The target is a zinc-finger domain-containing protein from Alphaproteobacteria, possibly one domain of a longer chain.

Target sequence: MAGHPIPHFSNDAGHSTITVGVKEFMCVGANPPHDHPHVYLDMGDEPEIVCGYCSTLYRYDAALRADETRPEGCLFAAAA

The binder is an antibody Fv, with residues numbered sequentially along each chain shown. Starting heavy and light chains: VH: EVKLEESGGGLVQPGGSMKLSCAASGFIHNNYMIDWVRQSPEKGLEWVAEIIKRKKGDAIHYAESVKGRFTVSRDDSKSSVYLQMNSLRAEDTGIYYCSGEDSFYWGQGTLVTVSA VL: QVVLTQSPGIMSASPGEKVTITCSASSSAYEMYWFQQKPGTSPKLWIYSASILKSGVPARFRGSGSGTSYSLTISRMEAEDAATYYCQQDDYDSATFGGGTKLEIK

Co-folded model of the target and the binder:
């Protein structure tokens, strides 16, 4: 809702692992019917975290920008 | 399932103080975001404050209209977030909600009336 | 501080009529949300990320827009859609709601 804007990532393609450039973010999961609540994830000092809703493994890579993902295209964006 | 329940509202005089509670359960991670949002007939919905429980220390933000008068805190042993409201004004009257998980969950609200 | 202006403030629509509610922002949004609220209940998240319907929201609803101009559209009004709708935008360390649009059934 408020506070600092942080990236939202989705796993609509069903990747087992998504590498991201931030340690704090929101996981959206997939679009309906696989929809879950936006959940705030914080890796802390760890290099990875698993989403408790959709089981996506997120790994941190400092070389990536905040809006970048590996595989590409997992940044959640509003449709125009 | 995340469950949020507000309490602590009531009638208070201008200049008075009141502390609201948000009992929060069902978060599946040890970090979370909770927002305080209030509602009045005149202004509709108005964001008040946010607390983000982070591993490297909480982040807390306030609307300008309440900054310096309201304080957010938490007590994990009671699974609760609090809104301490001081120097209350008539314009602070409204239903106060807590909201979590990026607005997916809302409590039922608690009414605060600031009136002489 | 970002200001959200919703239009109209109040409107009525007949069953089956197309409804459009607008939300204009004073500066570009990071995230745009829409909420539905019926009297005596808490707000419900209806649309997030400008265009994604929350699970359980009827497919006749559509969110659209980017930058400073957003809309919520109902392709065919139903009686159960009568409610107040709020847009909400995140900014740096703050959030802003629109003033609301009360949608009534004729």
């Amino acid at each position: 809702m408020a506070g600092h804007p942080i990236p939202h990532f989705s796993n609509d393609a069903g990747h087992s692992t998504i590498t991201v450039g931030v340690k704090e973010f929101m996981c959206v999961g997939a679009n309906p019917p696989h929809d879950h609540p936006h959940v705030y994830l914080d890796m802390g000092d760890e290099p990875e975290i698993v989403c408790g809703y959709c089981s996506t493994l997120y790994r941190y890579d400092a070389a990536l920008r905040a809006d970048e993902t590996r595989p590409e295209g997992c940044l959640f964006a509003a449709a125009a | 399932e995340v469950k949020l329940e507000e309490s602590g509202g009531g009638l208070v005089q201008p200049g008075g103080s009141m502390k609201l509670s948000c009992a929060a359960s069902g978060f599946i991670h040890n970090n979370y975001m909770i927002d305080w949002v209030r509602q009045s007939p005149e202004k509709g919905l108005e964001w008040v404050a946010e607390i983000i429980k982070r591993k490297k220390g909480d982040a807390i933000h306030y609307a300008e209209s309440v900054k310096g008068r309201f304080t957010v805190s938490r007590d994990d042993s009671k699974s609760s977030v609090y809104l301490q409201m001081n120097s209350l004004r008539a314009e602070d009257t409204g239903i106060y909600y807590c909201s979590g998980e990026d607005s997916f969950y809302w409590g039922q609200g608690t009414l605060v009336t600031v009136s002489a | 501080q970002v200001v959200l202006t919703q239009s109209p403030g109040i409107m009525s629509a007949s069953p089956g009529e197309k409804v459009t509610i607008t939300c204009s922002a004073s500066s570009s949004a990071y995230e745009m949300y829409w909420f539905q609220q019926k009297p005596g209940t808490s707000p419900k998240l209806w649309i997030y990320s400008a265009s994604i319907l929350k699970s359980g929201v009827p497919a006749r609803f559509r969110g659209s827009g980017s930058g400073t101009s957003y809309s919520l559209t109902i392709s065919r009004m139903e009686a159960e859609d009568a409610a107040t709708y709020y847009c909400q935008q995140d900014d740096y360390d703050s959030a802003t709601f629109g003033g609301g649009t009360k949608l009534e059934i004729k």

All the structures and binding outcomes described here were computed by a predictive model; none was measured.

Following heavy-chain His29 to Trp, heavy-chain Met33 to Trp and light-chain Ile52 to Thr, the complex with the target was predicted to be about equally stable, so the starting design remained the current lead. His29 had packed against target Leu41, and Trp29 found no steady partner. At position 33, in the first heavy-chain loop, Met had sat against target Ile6, Met26 and Tyr40; Trp kept Tyr40 and added Ala2 and Gly3, with a hydrogen bond to the backbone of Ala2. Light-chain Thr52 exchanged target Phe76 for Pro32. The gains and losses may simply have offset each other.

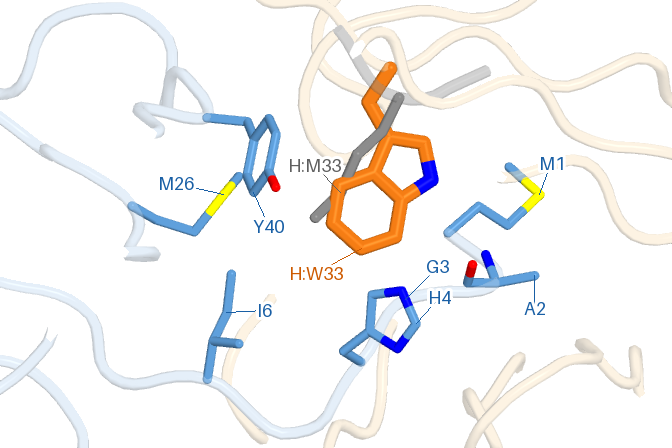
Close-up of heavy-chain Met33 to Trp, with the old side chain in gray, the new one in orange and target residues including Ala2, Gly3, Met26 and Tyr40 in blue. These views use one predicted model apiece and draw its polar contacts as dashes; the description keeps to bonds found in a majority of the models.

The heavy-chain Glu101 to Lys, heavy-chain Tyr105 to Asn and light-chain Tyr48 to Asp variant was predicted to be no different from the current lead in binding, and the lead stood. Tyr48, a light-chain framework residue, had bonded to target Asp35 and packed on His38 and Phe76; Asp48 kept only a hydrogen bond to His38. Lys101 lost the contact with target Val39, and Asn105 lost the one with Pro37. The binder also shifted on the target, and heavy-chain Asp102 picked up new contacts with Val39, Tyr40 and His38, which may have compensated.

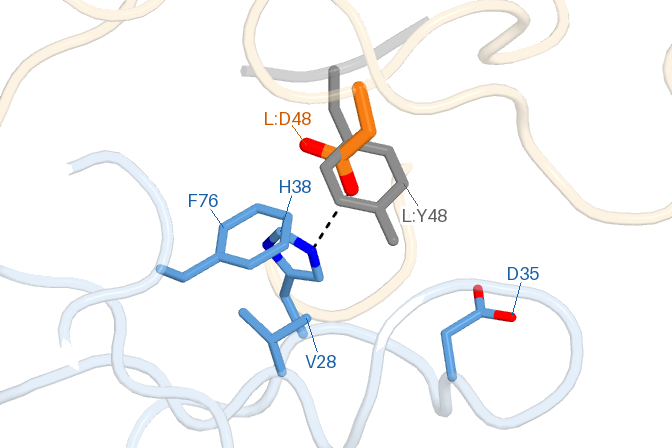
Close-up of light-chain Tyr48 to Asp, with target residues Val28, Asp35, His38 and Phe76.

When light-chain Tyr48 to Arg and light-chain Ser94 to Lys were introduced into the current lead, predicted binding to the target was left essentially unchanged, and neither change was kept. Arg48 still packed on and bonded to target His38, but gave up Asp35 and Phe76. Ser94, in the third light-chain loop, had made only slight contact with Ala2 and Gly3, and Lys94 made none that lasted. With so little at stake at 94, a neutral result is unsurprising.

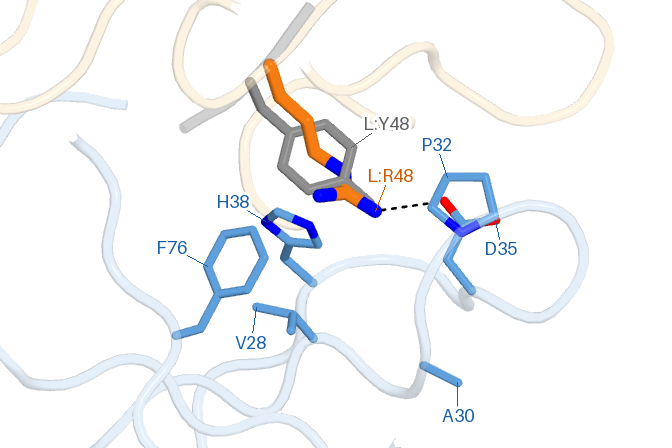
Close-up of light-chain Tyr48 to Arg, with target residues including Pro32, Asp35, His38 and Phe76.

The variant with heavy-chain Glu50 to Phe, heavy-chain Phe104 to Arg, light-chain Leu53 to Tyr and light-chain Asp93 to Asn was predicted to bind the target worse, and it was dropped. In the lead, Glu50 bonded to the backbone of target Ala2 and Gly3, Phe104 packed on Pro37 and His38, and Asp93 paired backbone to backbone with Gly3; Leu53 only grazed Pro32. The model settled on no reliable arrangement for the variant, so its new contacts cannot be read. Losing the acid at 50 and the aromatic ring at 104 may both have hurt, but the four changes were not separated.

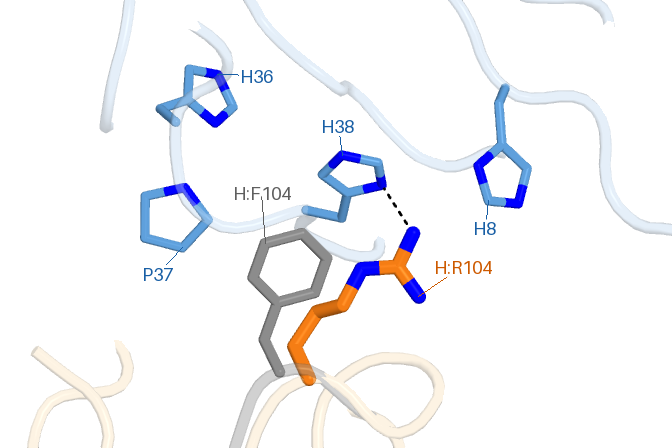
Close-up of heavy-chain Phe104 to Arg, with target residues His8, His36, Pro37 and His38.

The short version for heavy-chain Ile28 to Asp, heavy-chain Ser103 to Gly, heavy-chain Phe104 to Leu and light-chain Tyr92 to Phe: likely worse binding, with the lead unchanged. Ile28 had packed on target Gly52 and Tyr53, Phe104 on Pro37 and His38, while Ser103 lay at the edge of Met1 and Tyr92 paired with His4 through its backbone. Again the predicted pose was too uncertain to show what replaced these contacts. A charge in place of greasy Ile28 is one plausible cost among several.

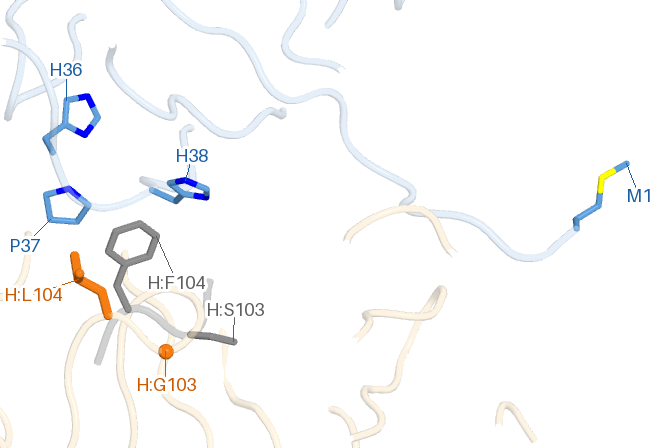
Close-up of heavy-chain Phe104 to Leu and Ser103 to Gly, with target residues Met1, His36, Pro37 and His38.

Following heavy-chain Tyr32 to Gln and light-chain Tyr30 to Phe, the complex with the target was predicted to be about equally stable, and the lead was retained. Gln32 packed on target Tyr40, which Tyr32 had only brushed. At light-chain position 30, in the first loop, Phe held the same contact with Pro5 that Tyr had made. The likely reason for the neutral result there is that the aromatic ring was preserved.

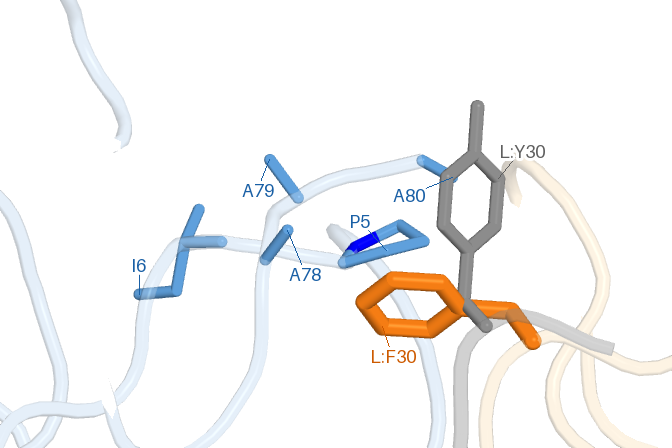
Close-up of light-chain Tyr30 to Phe, with target residues Pro5, Ile6, Ala78, Ala79 and Ala80.

The heavy-chain Arg54 to Asn and light-chain Tyr48 to Gln variant was predicted to be no different from the current lead in binding, and it was not adopted. Arg54, in the second heavy-chain loop, had formed a salt bridge with target Glu24, which uncharged Asn cannot do. Tyr48 had contacted Asp35, His38 and Phe76. The pose was not reliable enough to show how the binder coped, so the neutral result goes unexplained.

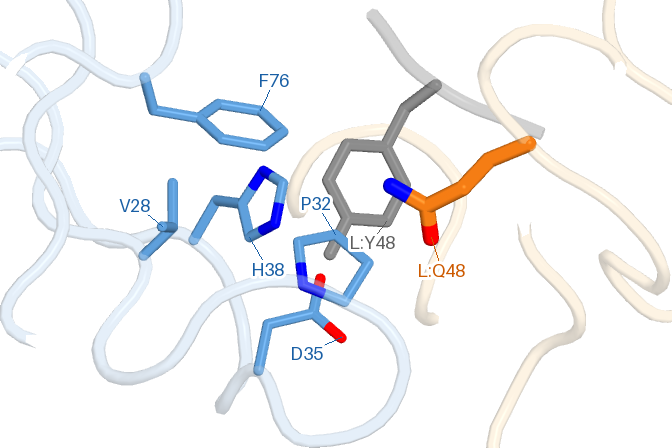
Close-up of light-chain Tyr48 to Gln, with target residues including Pro32, Asp35, His38 and Phe76.

When heavy-chain Asn31 to Lys, heavy-chain Ile52 to Arg, light-chain Glu31 to Tyr and light-chain Asp90 to Asn were introduced into the current lead, predicted binding was left essentially unchanged, and the lead stayed in place. Lys31 still packed on target Tyr40 and Asp42 but lost Asn31's bond to the backbone of Tyr40. Arg52 kept Tyr40 and gained a salt bridge with Glu24, a natural match of opposite charges. Light-chain Tyr31 reached Pro5 and His8, where Glu31 had touched nothing steadily, while Asn90 lost Met1. Several other contacts near the target's first residues also went, which may have cancelled the gains.

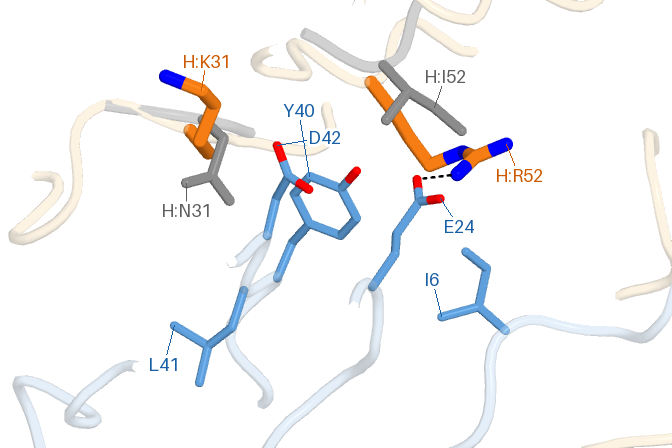
Close-up of heavy-chain Ile52 to Arg and Asn31 to Lys, with target residues Ile6, Glu24, Tyr40, Leu41 and Asp42.

The heavy-chain Phe104 to Leu and light-chain Ile52 to Val variant was predicted to bind the target about as well, so nothing was carried forward. Leu104 packed on the same target residues as Phe104, Pro37 and His38. Val52 held on to Phe76 and added Pro32. Both changes kept a hydrophobic side chain, which probably explains the small effect.

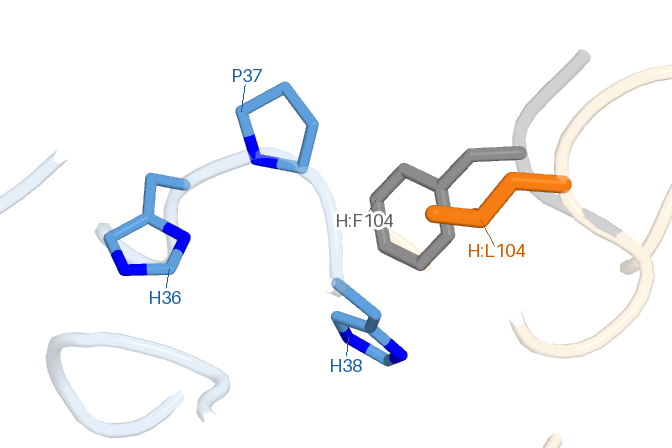
Close-up of heavy-chain Phe104 to Leu, with target residues His36, Pro37 and His38.

The short version for heavy-chain Tyr105 to Phe, light-chain Tyr48 to Arg and light-chain Asp91 to Gln: likely no change, and the lead held. Phe105 packed on target Pro37 just as Tyr105 had. Arg48 this time kept both His38 and Phe76 and formed a salt bridge with Asp35. Gln91, like Asp91, made only passing contact. Swapping an aromatic contact for a charged one at light-chain 48 seems to have been an even trade.

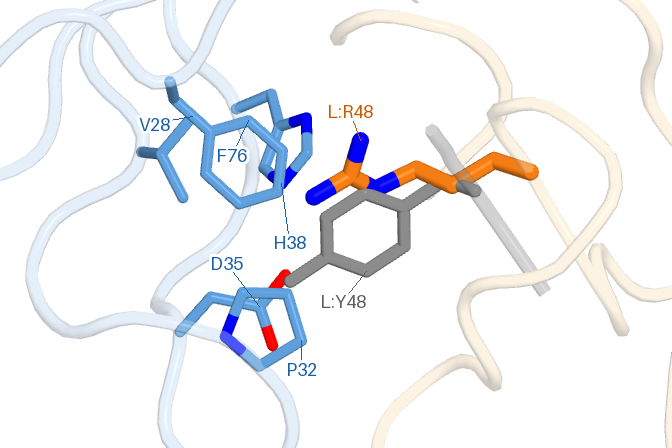
Close-up of light-chain Tyr48 to Arg, with target residues including Pro32, Asp35, His38 and Phe76.

Following heavy-chain Ile28 to Pro, heavy-chain Asn31 to Ser, heavy-chain Met33 to Phe and light-chain Glu31 to Ser, the complex with the target was predicted to be more stable, and all four changes entered the current lead. Pro28 kept the packing on target Gly52 and Tyr53. Ser31 still met Tyr40 and Asp42, now with a hydrogen bond to Asp42 instead of the one to Tyr40's backbone. Phe33 packed on Tyr40 but let go of Ile6 and Met26, and light-chain residue 31 touched nothing steadily before or after. The pairing of Phe33 with Tyr40, both aromatic, may have helped, but no change was tested alone.

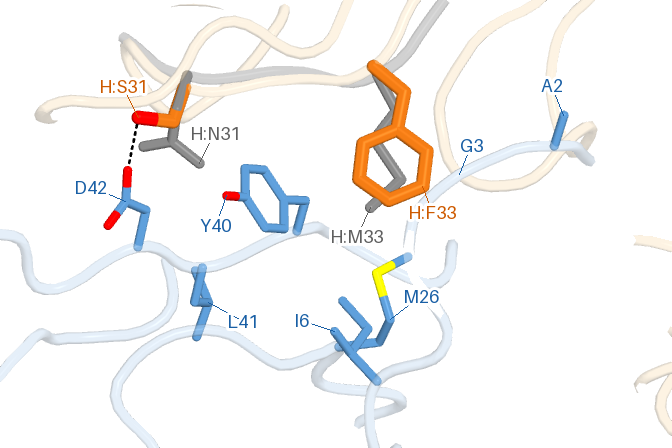
Close-up of heavy-chain Met33 to Phe and Asn31 to Ser, with target residues including Ile6, Met26, Tyr40 and Asp42.

The heavy-chain His29 to Ile and heavy-chain Lys55 to Asn variant was predicted to be a far weaker binder than the current lead, and was set aside. In the new lead, His29 packed on target Leu41 and Cys51 and bonded to the backbone of Gly52. Lys55 bonded to the backbone of Asp42 through both its side chain and its own backbone, and packed on Asp42 and Gly44. Ile cannot supply a side-chain hydrogen bond and Asn lacks lysine's charge and length, so either change could have contributed. No dependable pose was predicted to settle it.

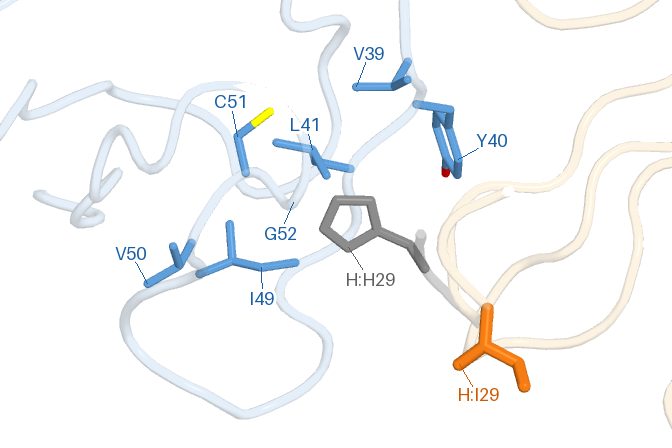
Close-up of heavy-chain His29 to Ile, with target residues including Leu41, Cys51 and Gly52.

When heavy-chain Phe33 to Asn and light-chain Tyr30 to Pro were introduced into the current lead, predicted binding to the target was greatly weakened, and the lead was kept. Phe33 had packed on target Tyr40, and Tyr30 on Pro5 and Ala80. Each change removed an aromatic ring from a hydrophobic contact, a probable cause of the loss, though the uncertain pose cannot divide the blame.

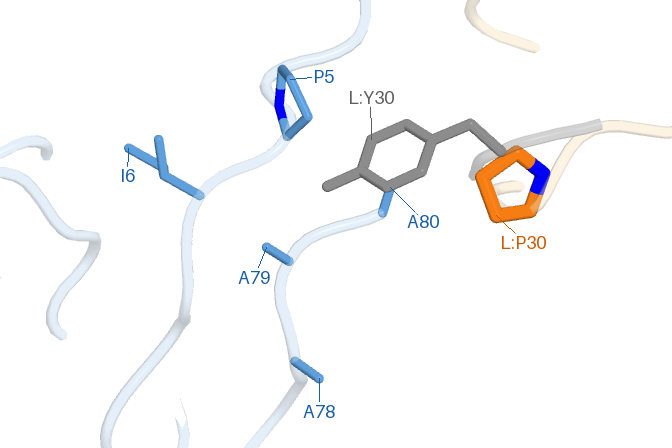
Close-up of light-chain Tyr30 to Pro, with target residues Pro5, Ile6, Ala78, Ala79 and Ala80.

The variant with heavy-chain Ser31 to Arg, heavy-chain Asp35 to Pro and light-chain Ser55 to Asp was predicted to bind the target far worse, leaving the lead as it was. Ser31 had packed on target Tyr40 and Asp42 and bonded to Asp42; Asp35 had packed on Met1; light-chain Ser55 had merely skimmed Pro33. The model gave no trustworthy placement for the replacements. Positive charge at 31 is a doubtful culprit, since Lys was tolerated there earlier, and the contacts do not identify another.

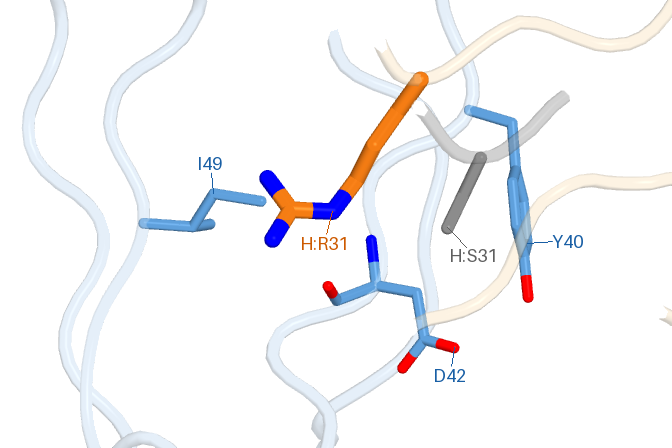
Close-up of heavy-chain Ser31 to Arg, with target residues Tyr40, Asp42 and Ile49.

The short version for heavy-chain Asn30 to Asp and light-chain Tyr30 to Phe: likely better binding, and both changes joined the current lead. Neither Asn30 nor Asp30 made a steady contact with the target. Light-chain Phe30 packed on target Pro5 and Ala80 exactly as Tyr30 had. Elsewhere, heavy-chain Asp102 gained a hydrogen bond to His38, but the contacts do not show why either change would have brought that about.

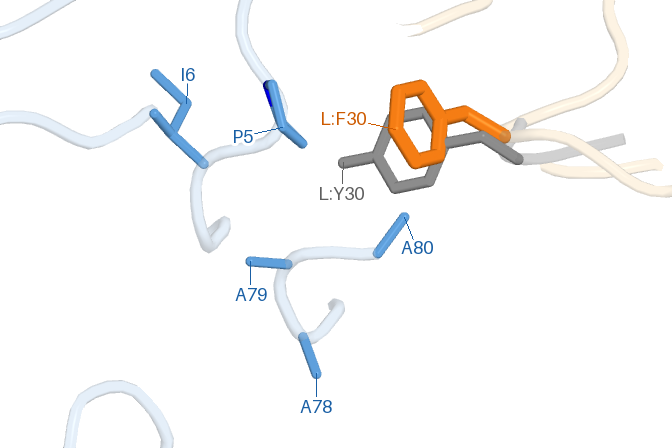
Close-up of light-chain Tyr30 to Phe, with target residues Pro5, Ile6, Ala78, Ala79 and Ala80.

Following light-chain Ala29 to Val and light-chain Phe30 to Tyr, the complex with the target was predicted to be more stable, so both were carried forward, restoring the original Tyr30. Val29, like Ala29, had no steady contact of its own. Tyr30 now bonded to the backbone of target Ala78 and packed on Ala78 and Ala80, giving up Pro5. The bond uses polarity that Phe lacks, which may have helped. Heavy-chain Phe33 also reached His4, and heavy-chain Asp35 and Glu50 bonded to the backbone of Met1.

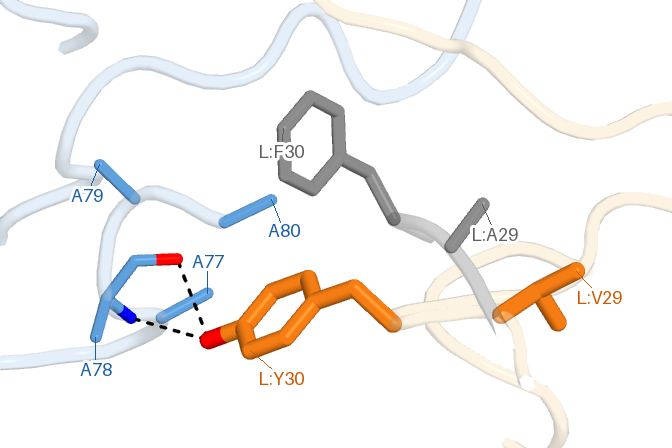
Close-up of light-chain Phe30 to Tyr and Ala29 to Val, with the old binder laid onto the new pose and target residues Ala77, Ala78, Ala79 and Ala80.

The light-chain Tyr48 to Asn, light-chain Gln88 to Trp and light-chain Asp91 to Phe variant was predicted to be a weaker binder than the current lead, and it was rejected. Tyr48 had packed on target Pro32, His38 and Phe76 and bonded to Asp35 and His38; Asn48 scarcely reached His38. Gln88 had packed on Met1 and bonded to the backbone of Ala2, and Trp88 lost both. Phe91 did gain packing on Pro5. The binder shifted, and heavy-chain Phe33 lost His4 and Ile6. Two weakened anchors in the light chain probably outweighed one new contact.

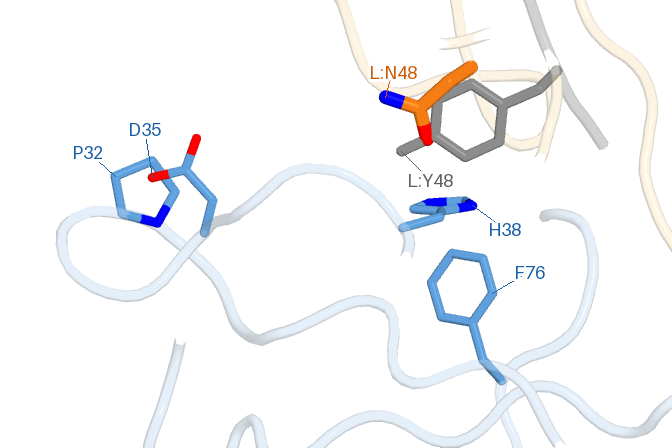
Close-up of light-chain Tyr48 to Asn, with target residues Pro32, Asp35, His38 and Phe76.

When heavy-chain Ser103 to Asp, heavy-chain Tyr105 to Asp and light-chain Tyr92 to Ser were introduced into the current lead, predicted binding to the target was improved, and all three changes were kept. Ser103 had packed on target Ala2 and bonded to its backbone; Asp103 instead packed on Pro37 and His38 and bonded to the backbone of His38, despite lying near the like-charged Asp35. Asp105 lost Tyr105's bond to Tyr53 and gained nothing steady. Light-chain Ser92 packed on Pro5, which Tyr92 had barely met. The new contacts at 103 may have outweighed the charge clash, but the changes were not tested apart.

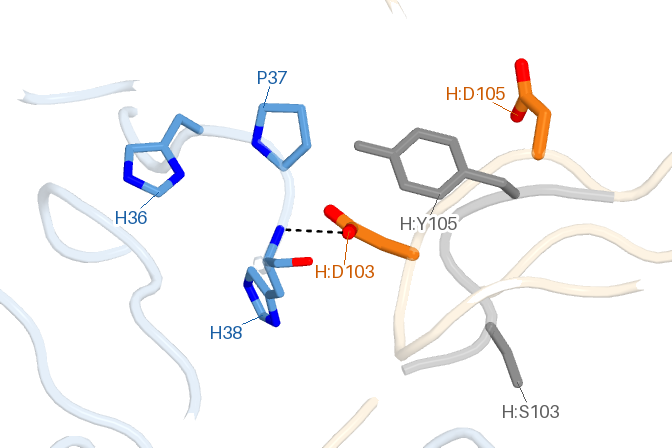
Close-up of heavy-chain Ser103 to Asp and Tyr105 to Asp, with the old binder laid onto the new pose and target residues His36, Pro37 and His38.

That last variant was the overall best, predicted to bind far better than the starting design. Final heavy and light chains: VH: EVKLEESGGGLVQPGGSMKLSCAASGFPHDSYFIDWVRQSPEKGLEWVAEIIKRKKGDAIHYAESVKGRFTVSRDDSKSSVYLQMNSLRAEDTGIYYCSGEDDFDWGQGTLVTVSA VL: QVVLTQSPGIMSASPGEKVTITCSASSSVYSMYWFQQKPGTSPKLWIYSASILKSGVPARFRGSGSGTSYSLTISRMEAEDAATYYCQQDDSDSATFGGGTKLEIK

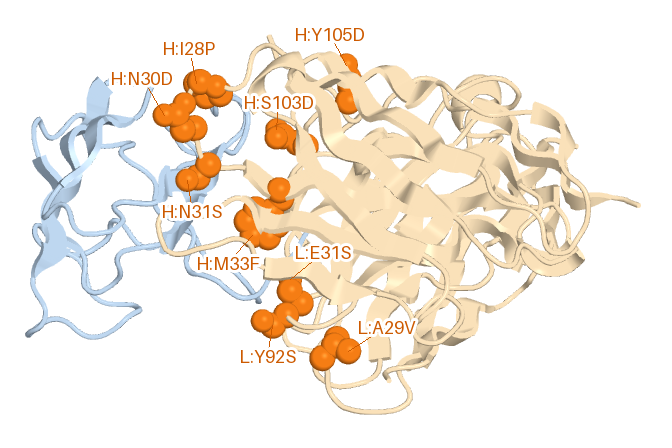
The whole final complex, with the target in pale blue, the binder in pale orange and the side chains that differ from the starting design as orange spheres.

For this target, the predictions favor a heavy chain that holds the strand around Tyr40 to Asp42 while both chains close over the first few residues. Heavy-chain position 33 appears to want a large hydrophobic side chain: Met, Trp and Phe were all compatible with good predicted binding, whereas Asn appeared in a much weaker variant. Heavy-chain His29 and Lys55 look worth keeping together, since replacing both was costly, although Trp29 was tolerated in the starting design. Small, polar Ser suits position 31, beside target Asp42. Heavy-chain Glu50 and Asp35 bond to the backbone of Met1 in the final model, and the variants that replaced them fared worse, always alongside other changes.

Around target Pro37 and His38, a hydrophobic residue at heavy-chain 104 is the safer choice; Leu was neutral in one variant and part of a weaker one in another, and Arg appeared only in a weaker one. Asp at 103 is favored in its final setting, while 105 accepted quite different side chains. In the light chain, position 30 favors an aromatic residue, Tyr or Phe, and Pro is best avoided. Gln88 merits keeping for its hold on Ala2. Position 48 is more forgiving: Tyr serves well, and Asp, Arg and Gln were all neutral, with Asn seen only in a weaker combination. Because nearly every variant combined several changes, these preferences are best treated as predictions to test one residue at a time.